# Nanobody changes against a carboxypeptidase regulatory-like domain

This site mixes exposed β-strand backbone with arginines, acidic residues and small hydrophobic side chains. A binder has to cover that surface while compensating the polar groups for the water they lose. The target is a carboxypeptidase regulatory-like domain-containing protein from a Gemmatimonadota bacterium. All structures and binding effects here are computed, and none has been tested experimentally.

Target: MRRLASGLAVAAIVALSACDSGPRGPGTITAFAAGPSVAGVVLEVQGAGIQSFTARGSSRVYSAAVEGPAATHRVVIITPDPGEMVVDIAVDDLGMEDPAIRVVSAANGANEAIARSNVTVRLER

Starting nanobody: QVQLVESGGGLVQVGGSLRLSCVVSGSIISFDRMGWYRQAPGKRREMVADIDGLGEAEYAGSVKGRFTISRDNAKKTSYLQMNNVKPEDTGVYYCRLPYGDGYWGQGTQVTVSS

Computed backbone of the complex, before any changes:
Amino acid sequence: MRRLASGLAVAAIVALSACDSGPRGPGTITAFAAGPSVAGVVLEVQGAGIQSFTARGSSRVYSAAVEGPAATHRVVIITPDPGEMVVDIAVDDLGMEDPAIRVVSAANGANEAIARSNVTVRLER
Amino acid sequence: QVQLVESGGGLVQVGGSLRLSCVVSGSIISFDRMGWYRQAPGKRREMVADIDGLGEAEYAGSVKGRFTISRDNAKKTSYLQMNNVKPEDTGVYYCRLPYGDGYWGQGTQVTVSS
Repeated sequence: MRRLASGLAVAAIVALSACDSGPRGPGTITAFAAGPSVAGVVLEVQGAGIQSFTARGSSRVYSAAVEGPAATHRVVIITPDPGEMVVDIAVDDLGMEDPAIRVVSAANGANEAIARSNVTVRLER
Repeated sequence: QVQLVESGGGLVQVGGSLRLSCVVSGSIISFDRMGWYRQAPGKRREMVADIDGLGEAEYAGSVKGRFTISRDNAKKTSYLQMNNVKPEDTGVYYCRLPYGDGYWGQGTQVTVSS
């Protein structure tokens, strides 16, 4: 009886600890968007197995799948604090080909366009 | 902790061809845009070509039709194929992740001999 209750807790702990052990299986790829005074970016992110987008800090993220032959998501990131925006991308399998990414548009805190040539978006593990 | 390393520069005859490479190393696994810039002695550094993560390219007017930018996302590498080179193509070629103070490579010299 005591062992059954402890066994359930131990099983849960073991399951949790097995989630992040390697370069395969479910995991997180982090996107960093930056540019002079950038407060908003629209991205296209192409990749199989993308599950969700989660903004860090005070940033907010909105996403929608785009209909078509490629597995593409349109992603909008907004921050009240100009500077680098950070978004975690949950993927089914870190062993799959890394997503391709493009900046569609960007704006500063006054909603004035920022040239795409001045905006960086990169992915890191 | 990102580094960009150019290679493939050298001496090339007018009308000849040369291929430059830029390898991105460090923590970046994918990135939106890569650019090639060049600087001739006494001149400002200028954009030559630029390519986004989905393969859309842009070129300076002076190289359009002669140069081709490409990328291999799996190798984190950008290529600049320089065909039909002219004396005015002489300069130091830099690859760049085109952001503010950004990431620049060290440069590779291209010299077009007449």

Numbering is sequential along each chain, not an antibody scheme. Initially, CDR1 pairs with the backbone of target V121 and L123, CDR2 offers acidic side chains to target R102 and R116, and CDR3 rests on target T120. Every change is made to the binder.

## R96L

Binder R96, in CDR3, has no stable contact with the target. Against the starting design, the mutant's predicted binding is far worse. No reliable bound arrangement emerges. The contacts do not explain this, though the arginine may support the nanobody's own loop structure.

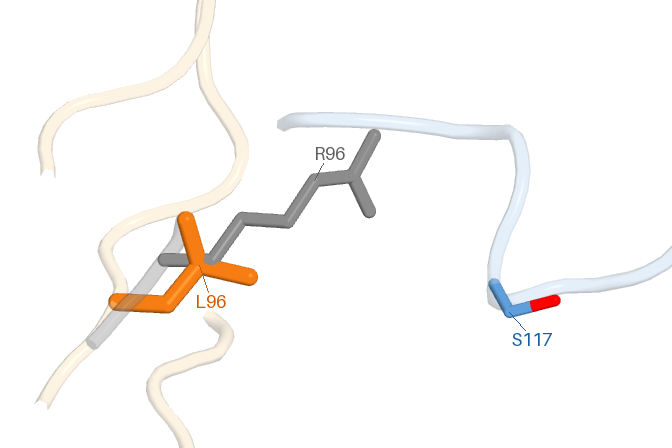
R96L near target S117, with the old side chain gray, the new one orange and target residues blue. Only one of the repeated predictions is pictured each time, with dashes for its possible hydrogen bonds; the text follows the consensus of the predictions, so the two can differ.

## I29L

In CDR1, binder I29 touches the target's I29, D98, L123, E124 and R125, and shares a backbone hydrogen bond with L123. With leucine, the modeled interface binds about the same. Only the contact with target I29 disappears, suggesting that it contributes little. Isoleucine stays.

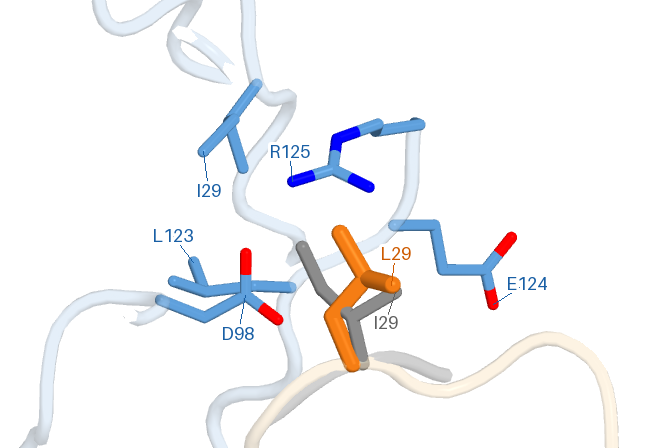
I29L with target I29, D98, L123, E124 and R125.

## E56F

Binder E56, in CDR2, forms a salt bridge with target R102. E56F keeps predicted affinity near baseline. The phenylalanine lies against R102, so aromatic packing may compensate for the lost charge pair. Glutamate stays.

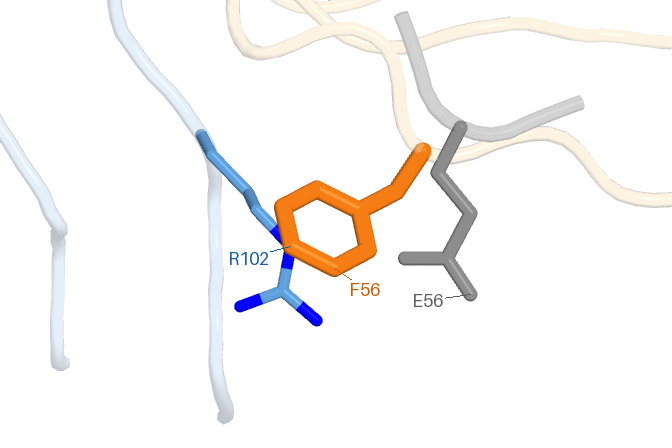
E56F with target R102.

## I29V

This change shortens binder I29, which lies against target I29, D98 and L123 through R125. Given valine, the model expects improved binding, and the mutant becomes the best design so far.

Valine gives up target I29 and E124 but keeps the L123 backbone bond. Binder S27 gains a backbone bond with target R125, and binder R33 reaches target S117, while binder L54 leaves target I101. Since leucine makes little difference, the smaller size may be what lets CDR1 settle along the target's end.

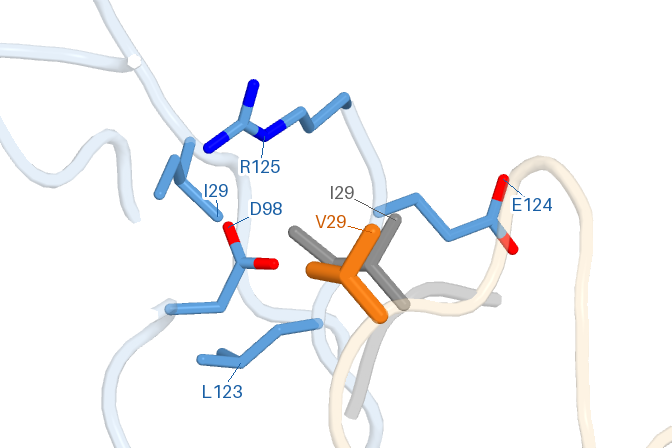
I29V with target I29, D98, L123, E124 and R125.

## D52P

In the I29V design, CDR2 residue D52 forms a salt bridge with target R116. Proline here is a probable wash and is not kept. It makes no lasting target contact, but binder L54 gains contact with target V104 and a hydrogen bond to R116, and binder S27 bonds to target E124. These may offset the missing bridge.

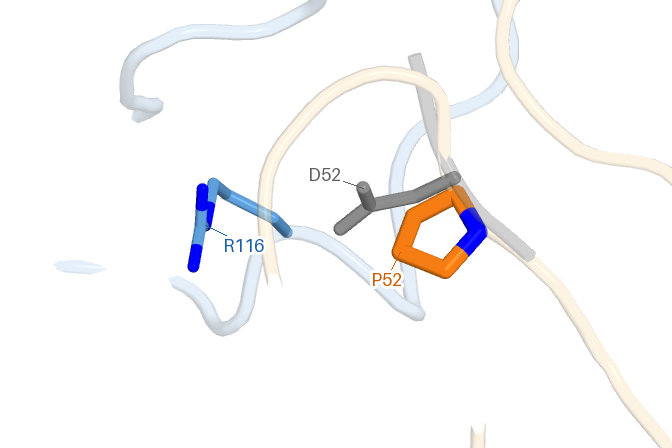
D52P with target R116.

## D52S

Serine also removes binder D52's charge opposite target R116. Once it is introduced, the nanobody is predicted to bind more weakly. S52 and binder E56 touch target R102, while binder S27 loses its backbone bond to target R125. Charge loss alone cannot explain this, since proline is tolerated; serine may lack proline's compensating effect on the loop.

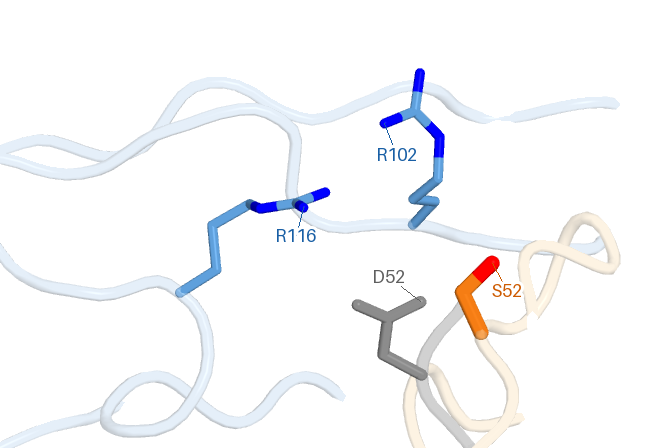
D52S with target R102 and R116.

## D32E

Binder D32, in CDR1, touches target R102 and V121 and pairs with the V121 backbone. The glutamate mutant is computed to bind worse than the best design so far. It keeps that pairing but trades R102 for target I101 and V103. Binder S30 gains target D98, while S27, I28 and V29 each lose a contact. The extra methylene probably displaces the loop.

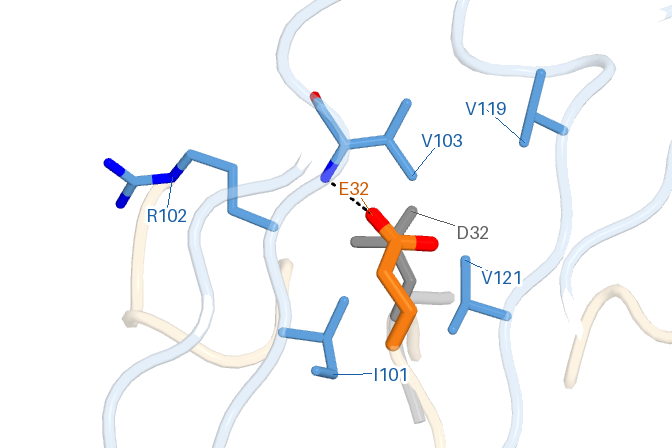
D32E with target I101, R102, V103 and V121.

## Y99R

Binder Y99, in CDR3, covers target T120, V121 and R122 and hydrogen-bonds to the V121 backbone. With arginine, the predicted interface binds worse. R99 touches only R122, placing two positive charges together. Repulsion and lost aromatic packing are both plausible causes.

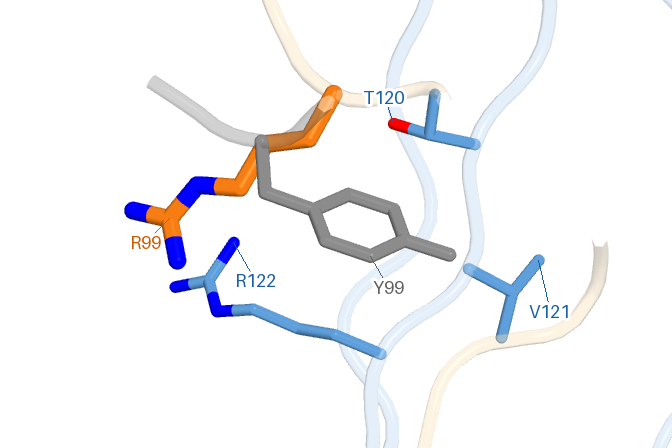
Y99R with target T120, V121 and R122.

## S30L

Binder S30, in CDR1, hydrogen-bonds to the target P99 backbone and both touches and pairs with target L123. Relative to the I29V design, S30L sharply lowers predicted affinity. Leucine retains the L123 contacts but loses the P99 bond, and binder S27, D32 and Y99 also lose contacts. This position appears to need a small polar side chain.

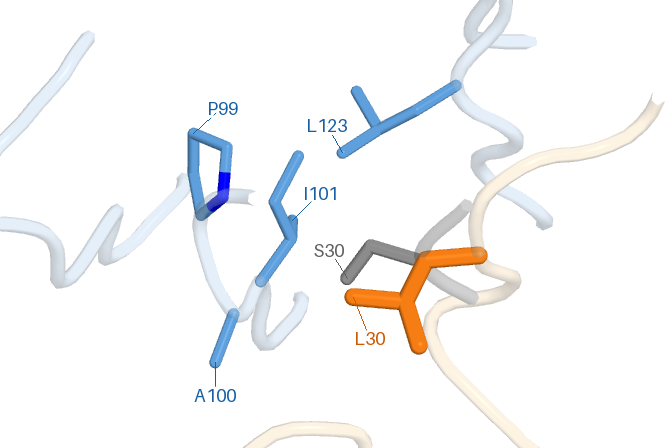
S30L with target P99, A100, I101 and L123.

## I28R

Binder I28, in CDR1, rests against target R122 and E124. Given arginine, the model expects improved binding, making I29V+I28R the best design so far.

R28 lies against target R125 and takes over the backbone bond that binder S27 made there. Binder S30 now hydrogen-bonds to target D98 and binder F31 touches target R122, while V29 loses its D98 contact and L123 backbone bond. R28 forms no salt bridge, so the benefit probably comes from a repositioned CDR1.

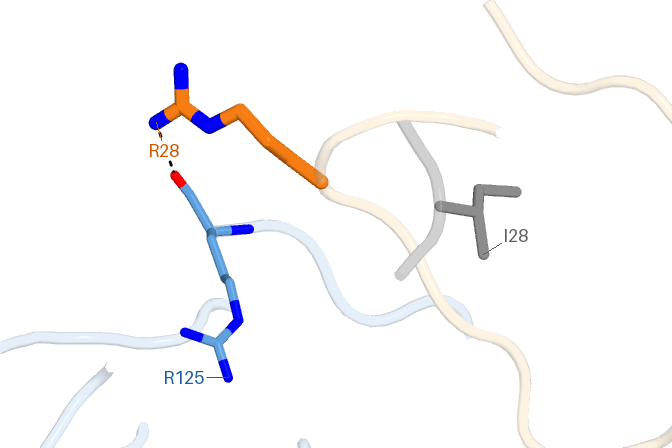
I28R with target R125, the old binder overlaid on the new pose.

## Y99R on I29V+I28R

Binder Y99 now spans target F32, A34, T120, V121 and R122 and hydrogen-bonds to target E84. Arginine is a probable impairment, and a large one. It touches only T120, and binder S30, L54 and P98 lose contacts too. No close approach to target R122 appears this time, so lost tyrosine packing better explains both results.

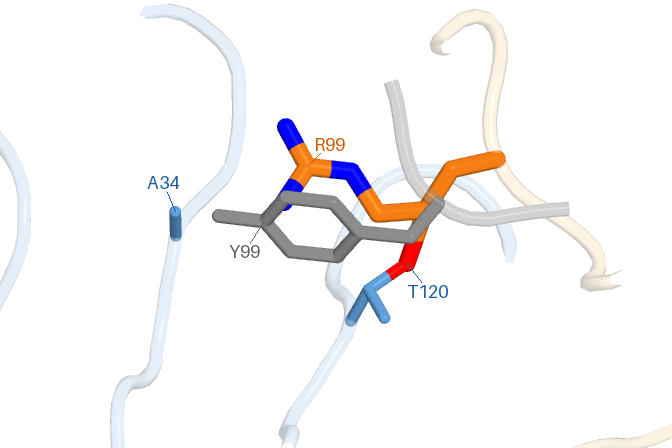
Y99R with target A34 and T120, the old binder overlaid on the new pose.

## L54Y

Binder L54, in CDR2, sits against target Q46, A100, I101 and R102. With tyrosine, the nanobody becomes a much weaker binder in the model. The ring touches the same residues, but the D52–R102 and E56–R116 binder–target salt bridges vanish, as does binder G53's backbone bond with target I101. Its bulk likely pushes CDR2 out of position.

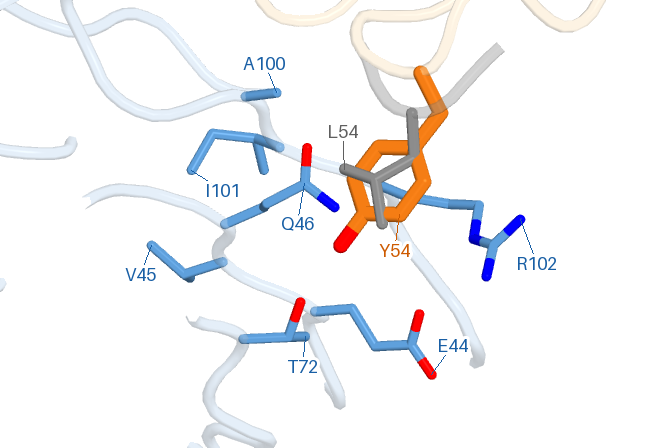
L54Y with target Q46, A100, I101 and R102.

## E56D

Binder E56 now bridges both target R102 and R116. The aspartate mutant's predicted binding is about equivalent to that of the best design so far, so glutamate stays. The shorter side chain keeps its bridge to R102 and rests against it, but misses R116. Together with E56F, this suggests a tolerant position.

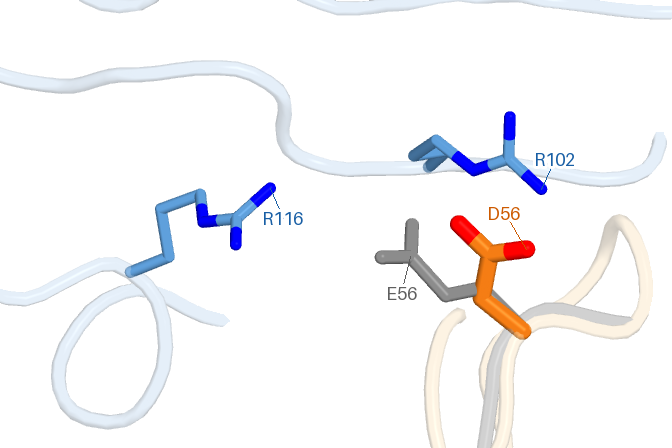
E56D with target R102 and R116.

## P98N

Binder P98, in CDR3, contacts target T120. With asparagine, the modeled interface binds far worse. A hydrogen bond involving backbone replaces the packing on T120, while binder R28 loses its bond to target R125 and binder E56 its bridge to target R116. Proline's rigidity may help hold the whole binding arrangement.

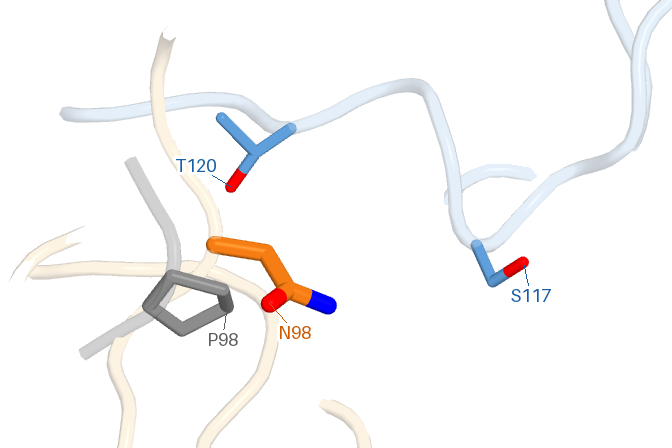
P98N with target S117 and T120.

## D52M

In the current design, binder D52 touches target R102 and forms a salt bridge with it. D52M greatly lowers predicted affinity, and the model finds no dependable pose. Without contacts the cause is uncertain, but a long, flexible side chain may fit poorly where compact proline was tolerated in the I29V design.

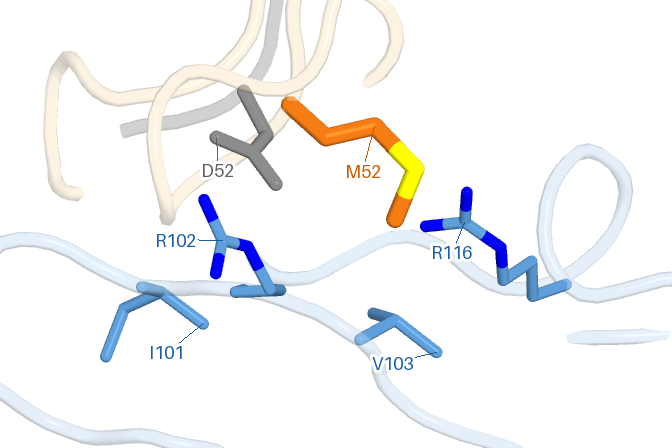
D52M overlaid on the earlier design's pose, with target I101, R102, V103 and R116.

## L54R

This change puts a long, charged side chain where binder L54 meets target Q46 and A100 through R102. The model expects greatly diminished binding. R54 gains a salt bridge to target E44 and a hydrogen bond to Q46, but leaves A100 and I101, and binder D52 loses packing on target R102. As with tyrosine, a larger side chain seems to spoil leucine's fit, and the new polar bonds apparently cannot compensate.

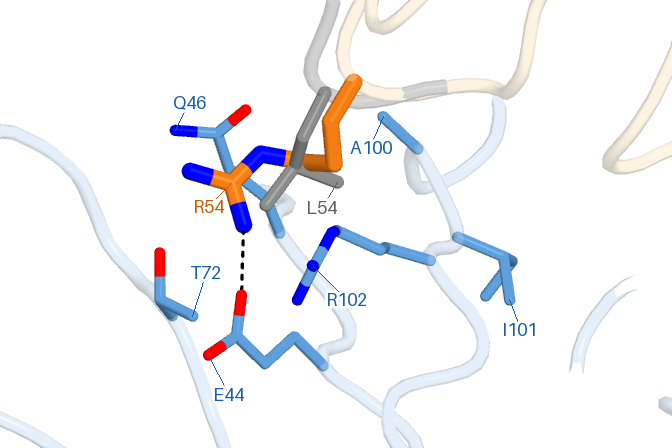
L54R with target E44, Q46, A100, I101 and R102.

## The resulting design

The best design overall is I28R+I29V. It is predicted to bind far better than the starting nanobody, with a confidently modeled interface.

Final nanobody: QVQLVESGGGLVQVGGSLRLSCVVSGSRVSFDRMGWYRQAPGKRREMVADIDGLGEAEYAGSVKGRFTISRDNAKKTSYLQMNNVKPEDTGVYYCRLPYGDGYWGQGTQVTVSS

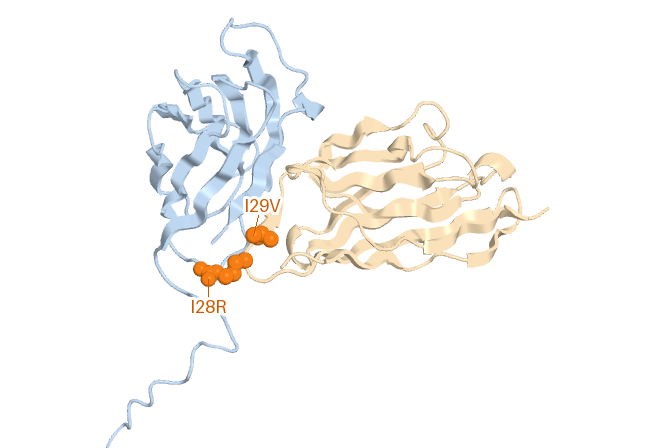
The final complex, with the target pale blue, the binder pale orange and the changed side chains as orange spheres.

## What this target wants

The predictions favor backbone pairing from binder R28, S30 and D32 to target R125, L123 and V121, and from binder G53 to target I101. In CDR1, that goes with arginine at 28, compact valine at 29, small polar serine at 30 and aspartate rather than glutamate at 32.

CDR2 does best in the models with leucine at 54, against target Q46 and A100 through R102. Acidic residues at binder 52, 56 and 58 complement target R102 and R116, although 56 accepts substitutes, 52 tolerates proline and 58 is untested. In CDR3, the predictions favor rigid proline at 98, aromatic tyrosine at 99 and keeping R96 despite its lack of target contact.

They argue against added bulk at binder 30 and 54, serine or methionine at 52, and arginine at 99. A new salt bridge or hydrogen bond is not expected to help if it costs the surrounding loop its fit.